The binder covers a patch of a bacterial [ribosomal protein bS18]-alanine N-acetyltransferase where tryptophan-bearing helices lie beside the edge of a β-sheet and a neighbouring hydrophobic surface. The 66-residue minibinder starts with a short strand paired to that sheet and two helices resting against the tryptophans.

Target sequence: MRWWDIPAVHAIETSIFMTDPWSVEQFWSELSQPTRKYFVAAVGETIVGYAGSFVLSPEADVQTIGVAEDHQGQGIGALLLTTLIEQAIQAQAAQLILEVRSDNAAAIAMYQRFGFERISSRPNYYTPDVDALIMRLRPLVVVVGHD

Starting binder: QEYELYDDENSGSPEDVQEVLRLIRLFVRKAGIGEGEAPEFMKQIAARNKTVDEVRAALEAYIASQ

A model of the two together, with the target as the first chain:
């Protein structure tokens, strides 16, 4: 992800995250930090997804993953997550941690297929009845998937 | 469909991003751009300028035109 990608990325962010989307300034702040690594997925010249991580060995976190609504369900989220896992392994992280809404069944299912396990939750974090699930991939291994 | 992945291989170093962000924030304050208008201004500058020098020149041209 380059700073001139931010306008397109932010348009996706605001369309898919109805509550507390990241600001333009948050994306700039992320790109300005050497511990962050950000990617975009594109079809030709059109950005259709983005993801980013924090890595400070042995720790790694998924900061965000977003896919444009009209491109969801096509394996783009899995491609982006694979890329973050590979980057975290290359940076010698021991694990990868993420936070996900308890009502996001599709994302939870994807994370479980990659070997992520729920390790804790924060009750009512997003709204009443919507918790933050904390999921961890450990050991941090390359998922051998066929495309 | 085929998907391409991009990272910050070229003009996207954290140091360059820090300098661009510093320049944009400085000019937002100097030009008196409101907090509500600043995100759109940052998008317009980002979309059109792919180097630190291009960003600086665009910001200086904006001030000169006020």
């Amino acid at each position: 992800m380059r700073w001139w990608d931010i306008p397109a990325v932010h348009a996706i962010e605001t369309s898919i995250f109805m509550t507390d989307p990241w600001s333009v300034e948050q994306f700039w702040s992320e790109l300005s930090q050497p511990t962050r690594k950000y990617f975009v997925a594109a079809v030709g010249e059109t950005i259709v997804g983005y993801a980013g991580s924090f890595v400070l060995s042995p720790e790694a976190d998924v900061q965000t993953i977003g896919v444009a609504e009209d491109h969801q369900g096509q394996g783009i989220g899995a491609l982006l997550l694979t890329t973050l896992i590979e980057q975290a392994i290359q940076a010698q992280a021991a694990q990868l941690i993420l936070e996900v809404r308890s009502d996001n069944a599709a994302a939870i299912a994807m994370y479980q297929r990659f070997g992520f396990e729920r390790i804790s939750s924060r009750p009512n974090y997003y709204t009443p009845d919507v918790d933050a699930l904390i999921m961890r991939l450990r050991p941090l291994v390359v998922v051998v998937g066929h495309d | 469909q085929e998907y391409e992945l991009y990272d910050d291989e070229n003009s996207g170093s954290p140091e360059d991003v820090q300098e661009v962000l510093r320049l944009i924030r400085l000019f937002v304050r100097k030009a008196g751009i409101g907090e509500g208008e600043a995100p759109e201004f940052m998008k317009q500058i980002a979309a059109r300028n792919k180097t630190v020098d291009e960003v600086r020149a665009a910001l200086e041209a904006y001030i000169a035109s006020q």

All structures and outcomes here are computed predictions, and none comes from an experiment. Each variant is made from and compared with the baseline, the best design so far.

## Variant 1: A47W

Ala47, in the binder's second helix, grazes target Trp4 and Pro7. With tryptophan there, the variant is far inferior by the score. It cannot be placed confidently on the target, perhaps because the rigid indole is too large for the space.

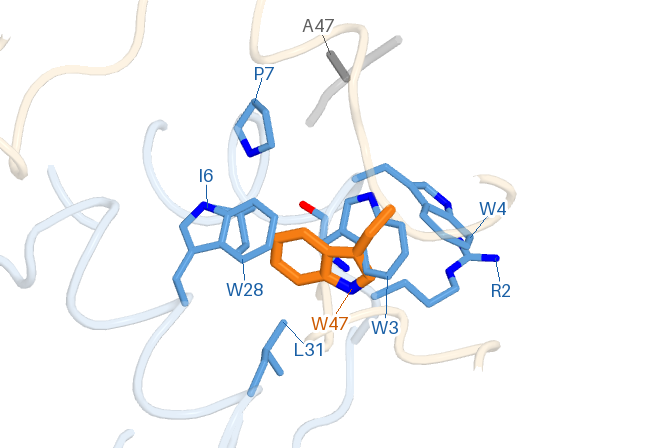
A47W overlaid on the baseline pose near target Trp4 and Pro7, with the old side chain gray, the new one orange and target residues blue. In every panel, a dashed line is a polar contact in that particular model; the text counts only contacts that most of the models share.

## Variant 2: Q1L, Q18E, V20T

Binder Gln1 brushes target Val43, His71 and Gln74. In the binder's first helix, Gln18 hydrogen-bonds to the backbone of target Ser32, and Val20 rests against target Trp3 and Trp28. By the score, the combination is far inferior. No reliable binding mode emerges. A polar threonine may suit the tryptophans poorly, but no swap is isolated.

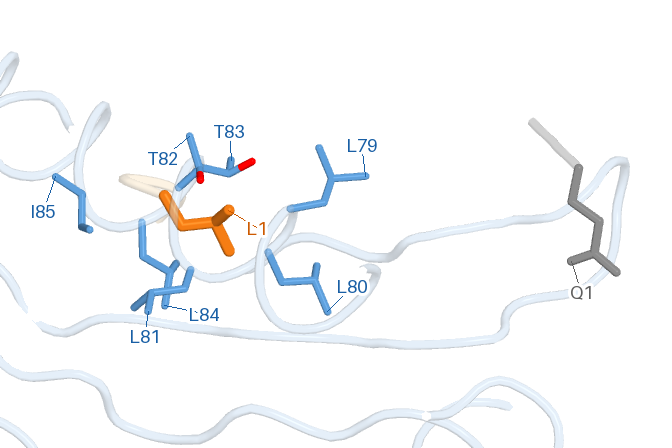
Q1L overlaid on the baseline pose, with target Leu79 through Ile85.

## Variant 3: K50W

The binder's loop residue Lys50 lies against target Trp4. The swap proves far inferior by the score. The binder's position becomes uncertain, suggesting that a bulky ring cannot replace the slender, flexible lysine.

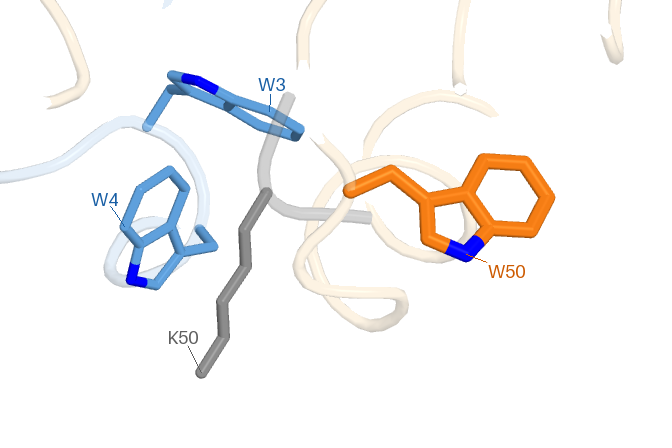
K50W with target Trp3 and Trp4.

## Variant 4: N49S

In the same binder loop, Asn49 makes a backbone hydrogen bond to target Trp3. Serine is superior by the score and enters the baseline. The bond persists, and binder Val55, in the third helix, now meets that tryptophan too. The smaller residue may let the loop settle more closely.

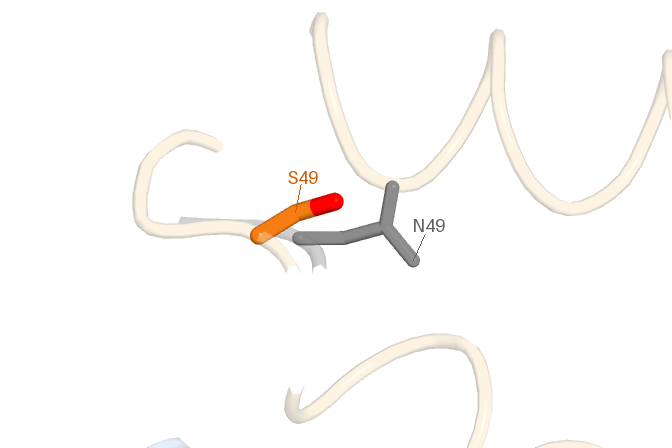
N49S, with no target residue near enough to draw.

## Variant 5: I45L

Ile45, in the binder's second helix, has no lasting target contact. The variant is equivalent by the score and is not kept. Leucine also stays clear of the target, which probably explains the tolerance.

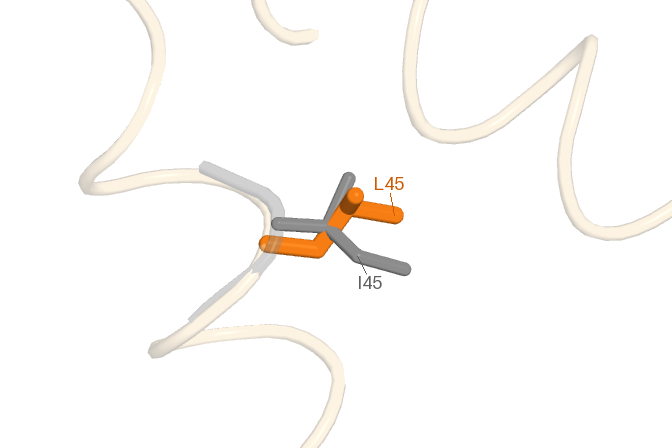
I45L, with no target residue within drawing range.

## Variant 6: E2A, L21E, K43F

Binder Glu2 grazes target Ala42, while Leu21 and Lys43, on the binder's first and second helices, touch target Trp28. The score is essentially unchanged, and the baseline stands. Both helical positions retain that contact, with Glu21 adding a hydrogen bond to target Ser32 and Phe43 reaching target Val24 and Glu25. These additions bring no net benefit.

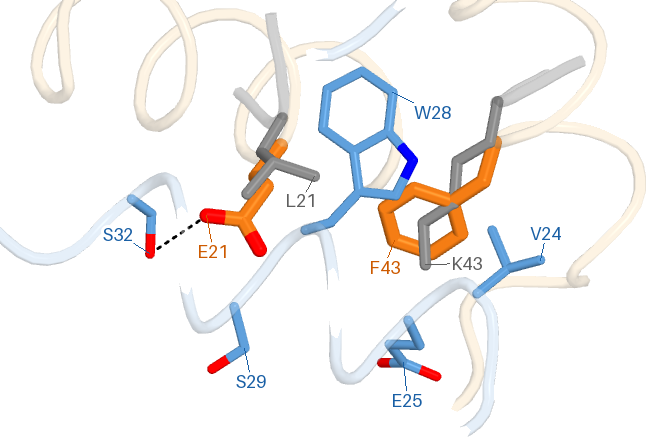
K43F and L21E with target Val24, Glu25, Trp28 and Ser32.

## Variant 7: Q1M, D7S, R48E

Binder Asp7, just past the strand, forms a salt bridge with target Arg2, whereas binder Gln1 and Arg48 have no persistent partners. This variant is superior by the score, and all three swaps carry forward. The new Met1 touches target Val43, Ser7 meets target Phe39, and Glu48 remains outside the interface. Binder Tyr6 gains a hydrogen bond to target Asp5, and binder Asp8 a salt bridge to target Lys37. Rearrangement around the strand may help, though no single swap can be credited.

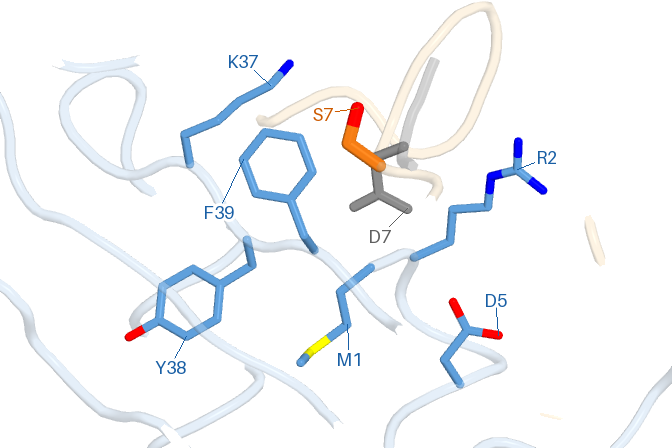
D7S with target Arg2, Asp5, Lys37 and Phe39.

## Variant 8: L5F

Leu5, on the binder's strand, sits against target Ala41. Phenylalanine is far inferior by the score, although it touches target Ala41, Leu79, Leu80 and Thr83. The contacts do not explain the loss; fitting the ring may strain the strand pairing.

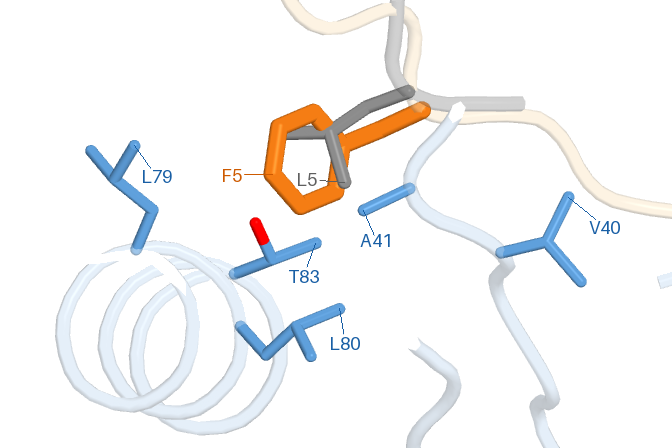
L5F with target Ala41, Leu79, Leu80 and Thr83.

## Variant 9: M1H

The binder's terminal Met1 leans on target Val43. Histidine scores about level and is not adopted. It only brushes target Gln74, so the methionine contact appears dispensable.

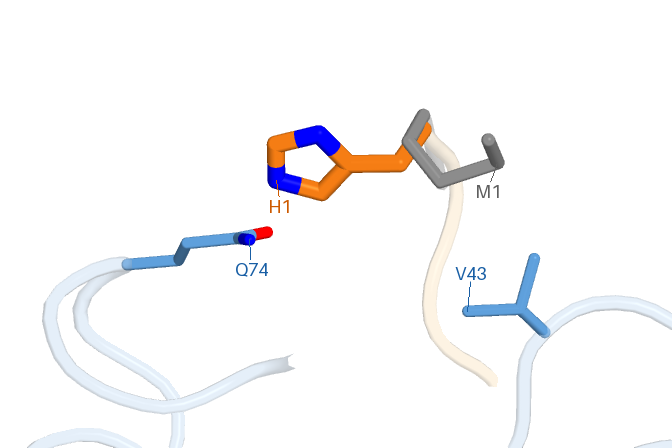
M1H with target Val43 and Gln74.

## Variant 10: T51W

Thr51, in the loop after the binder's second helix, lightly touches target Trp3. The result is far inferior by the score. No dependable complex is predicted, possibly because the indole disrupts the loop's fit around that tryptophan.

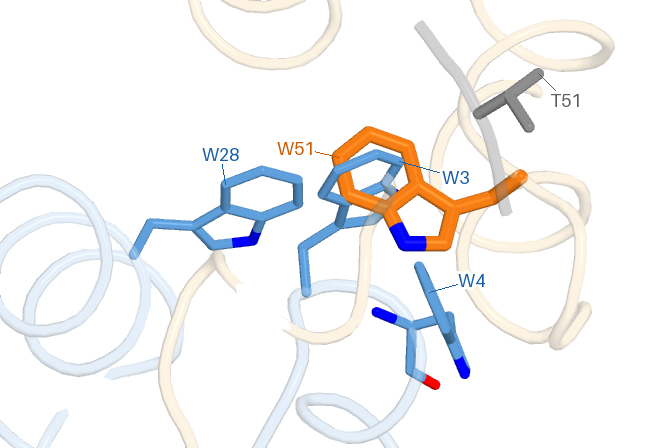
T51W overlaid on the baseline pose, with target Trp3, Trp4 and Trp28.

## Variant 11: A47S

Binder Ala47 now rests on target Pro7. Serine is comparable by the score, so alanine stays. The proline contact survives, presumably because serine is also small, although binder Tyr6 loses its hold on target Asp5.

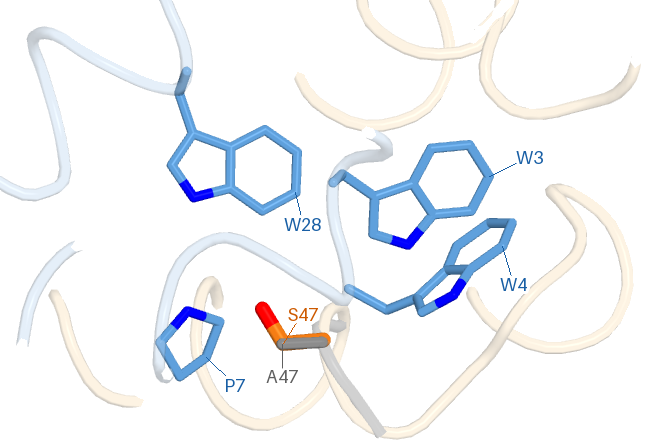
A47S with target Trp3, Trp4, Pro7 and Trp28.

## Variant 12: S11V

Ser11, in the loop before the binder's first helix, skims target Arg2 and Trp4. By the score, valine is far inferior. It settles against target Trp4, but binder Asp16 loses contact with target Trp3. The branched side chain may distort the loop.

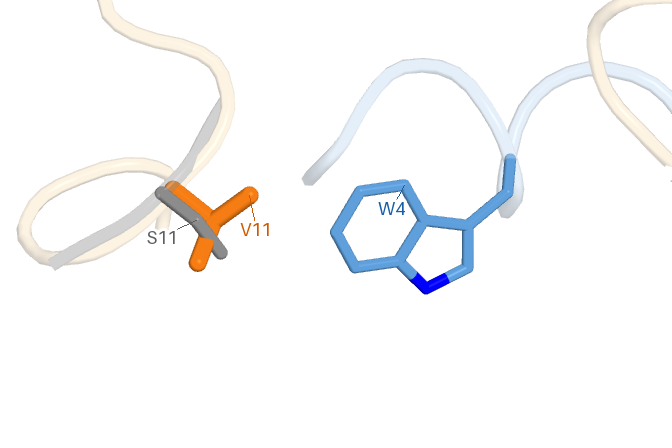
S11V with target Trp4.

## Variant 13: G12M

The neighbouring binder residue, Gly12, makes only glancing contact with target Trp3. This swap is inferior by the score. Methionine reaches target Arg2 and Trp3, binder Asp16 leaves that tryptophan, and the salt bridge to target Lys37 passes from binder Asp8 to Glu9. A side chain here seems to shift the loop.

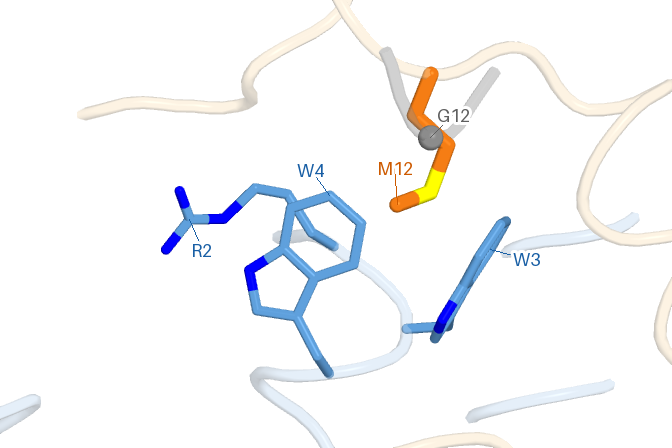
G12M with target Arg2, Trp3 and Trp4.

## Variant 14: V20W

Binder Val20 nestles against target Trp3 and Trp28. Enlarging it gives a variant far inferior by the score, with no trustworthy placement. Together with the threonine-containing variant, this suggests a site suited to a compact, nonpolar side chain.

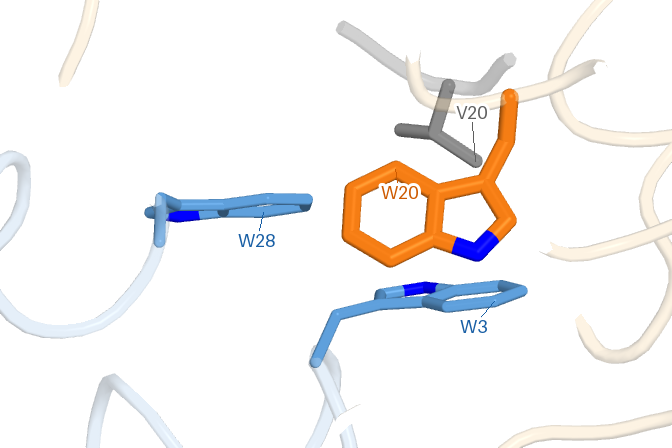
V20W overlaid on the baseline pose, with target Trp3 and Trp28.

## Variant 15: D8N

The binder's loop residue Asp8 forms a salt bridge with target Lys37. Asparagine is superior by the score and joins the baseline. It only grazes target Met1, Arg2, Leu31 and Tyr38, while binder Tyr6 trades target Asp5 for Ala42. Releasing the charge pair may let the strand sit more comfortably, though the contacts give no clear explanation.

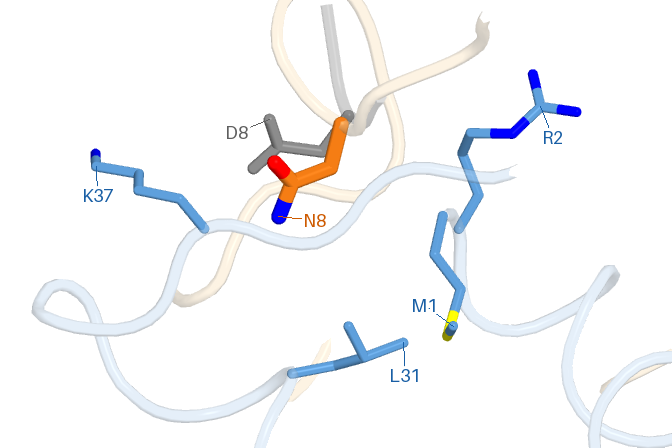
D8N with target Met1, Arg2, Leu31 and Lys37.

## Variant 16: D16W

Asp16, early in the binder's first helix, lies against target Trp3. Tryptophan comes out far inferior by the score, and hardly touches that partner. Binder Asn8 gains hydrogen bonds to the target backbone, but binder Pro14, Lys43 and Ala46 lose contacts with target Ser32, Trp28 and Trp3, respectively. The added bulk may displace both helices.

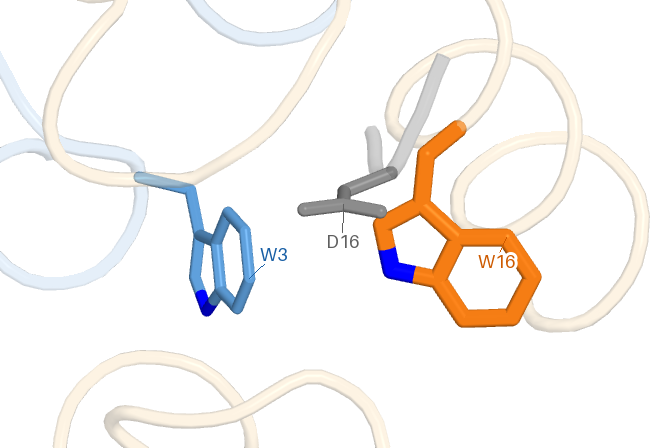
D16W with target Trp3.

## Variant 17: Y3F, N8R, G12S

Binder Tyr3 lies among target Val43, Val48, Ile76 and Leu79 and hydrogen-bonds to target Gln74; binder Asn8 and Gly12 make only light contacts. Together the swaps are inferior by the score. Phe3 lacks the hydrogen bond, and Arg8 brings its positive charge close to target Lys37. Ser12 gains a backbone bond to target Met1 as binder Tyr6 loses its own. Any of these changes could contribute.

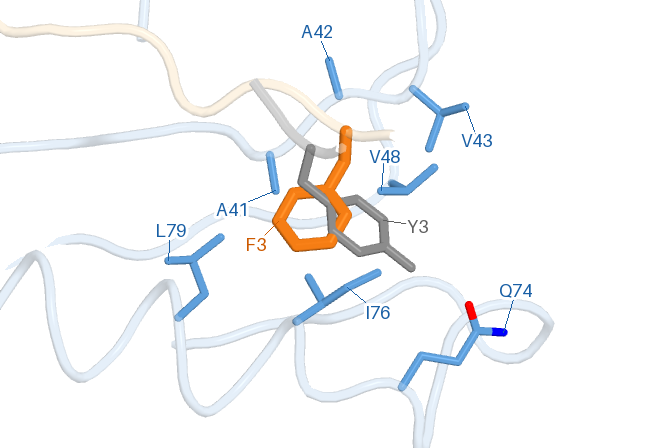
Y3F with target Val43, Val48, Gln74, Ile76 and Leu79.

## Variant 18: E40Y, K43L, A47M

Along the binder's second helix, Glu40 touches target Val24 near the like-charged Glu25, Lys43 meets target Trp28, and Ala47 meets target Pro7. The variant roughly ties by the score and is set aside. Tyr40 grazes target Glu25, Leu43 contacts target Glu25 and Trp28, and Met47 spreads over target Ile6, Pro7, Val24 and Trp28. In this combination, flexible methionine apparently fits where rigid tryptophan does not.

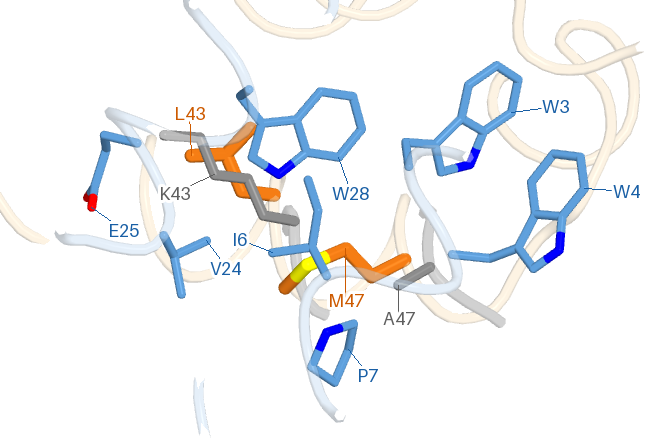
A47M and K43L with target Ile6, Pro7, Val24, Glu25 and Trp28.

## Variant 19: Y6R, V17I, K50R

Binder Tyr6 pairs through its backbone with target Met1 and Val40 and touches target Arg2 and Ala42. Binder Val17 contacts target Trp28, Leu31 and Ser32, and binder Lys50 contacts target Trp4. The set is far inferior by the score. Ile17 and Arg50 keep their positions' partners, but Arg6 loses the bond to target Met1 and sits near target Arg2. Charge repulsion is a plausible cause, although the swaps are not separated.

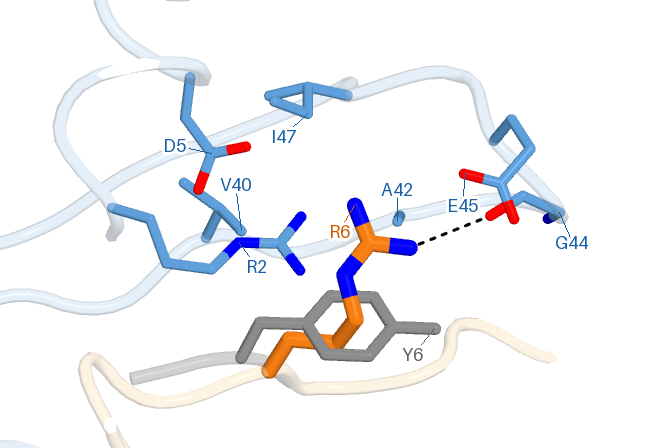
Y6R with target Arg2, Val40, Ala42 and Gly44.

## What the target favors

The best design is variant 15, which carries Q1M, D7S, D8N, R48E and N49S. It is far superior to the start by the score, and its interface is predicted with confidence.

Final binder: MEYELYSNENSGSPEDVQEVLRLIRLFVRKAGIGEGEAPEFMKQIAAESKTVDEVRAALEAYIASQ

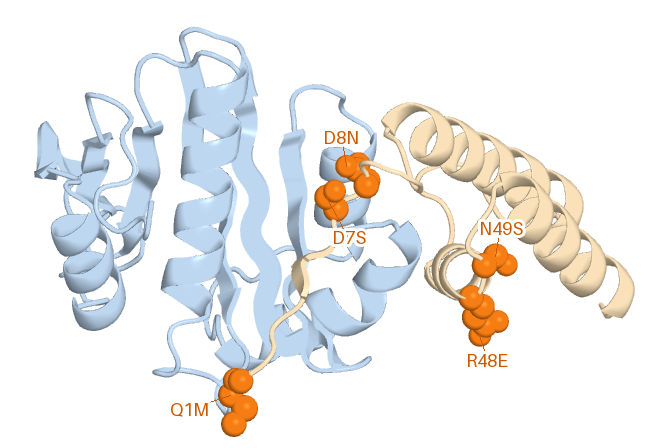
The final complex, with the target pale blue, the binder pale orange and side chains that differ from the start as orange spheres.

The predictions favor a binder strand whose Glu4 and Tyr6 backbones pair with target Ala42, Val40 and Met1. The favored side chains there are tyrosine at binder position 3, combining hydrophobic packing with a bond to target Gln74, leucine rather than phenylalanine at 5, and probably an uncharged aromatic at 6.

Target Trp3 and Trp28 carry the helical part of the modelled interface. They are met by binder Asp16 and the aliphatic Val17, Val20, Leu21, Ala46 and Val55. Binder Ser49 supplies a backbone bond to target Trp3, and the flexible Lys50 lies on target Trp4. Binder positions 1, 21, 43 and 45 tolerate some change, as does 47 short of tryptophan.

In the binder's loops, the predictions prefer small, neutral, polar residues at 7, 8, 11 and 49, and glycine at 12. They disfavor new tryptophans at 16, 20, 47, 50 and 51, and possibly positive charges near target Arg2 and Lys37. Overall, they favor modest side chains that preserve the backbone's fit over larger ones that merely add contacts.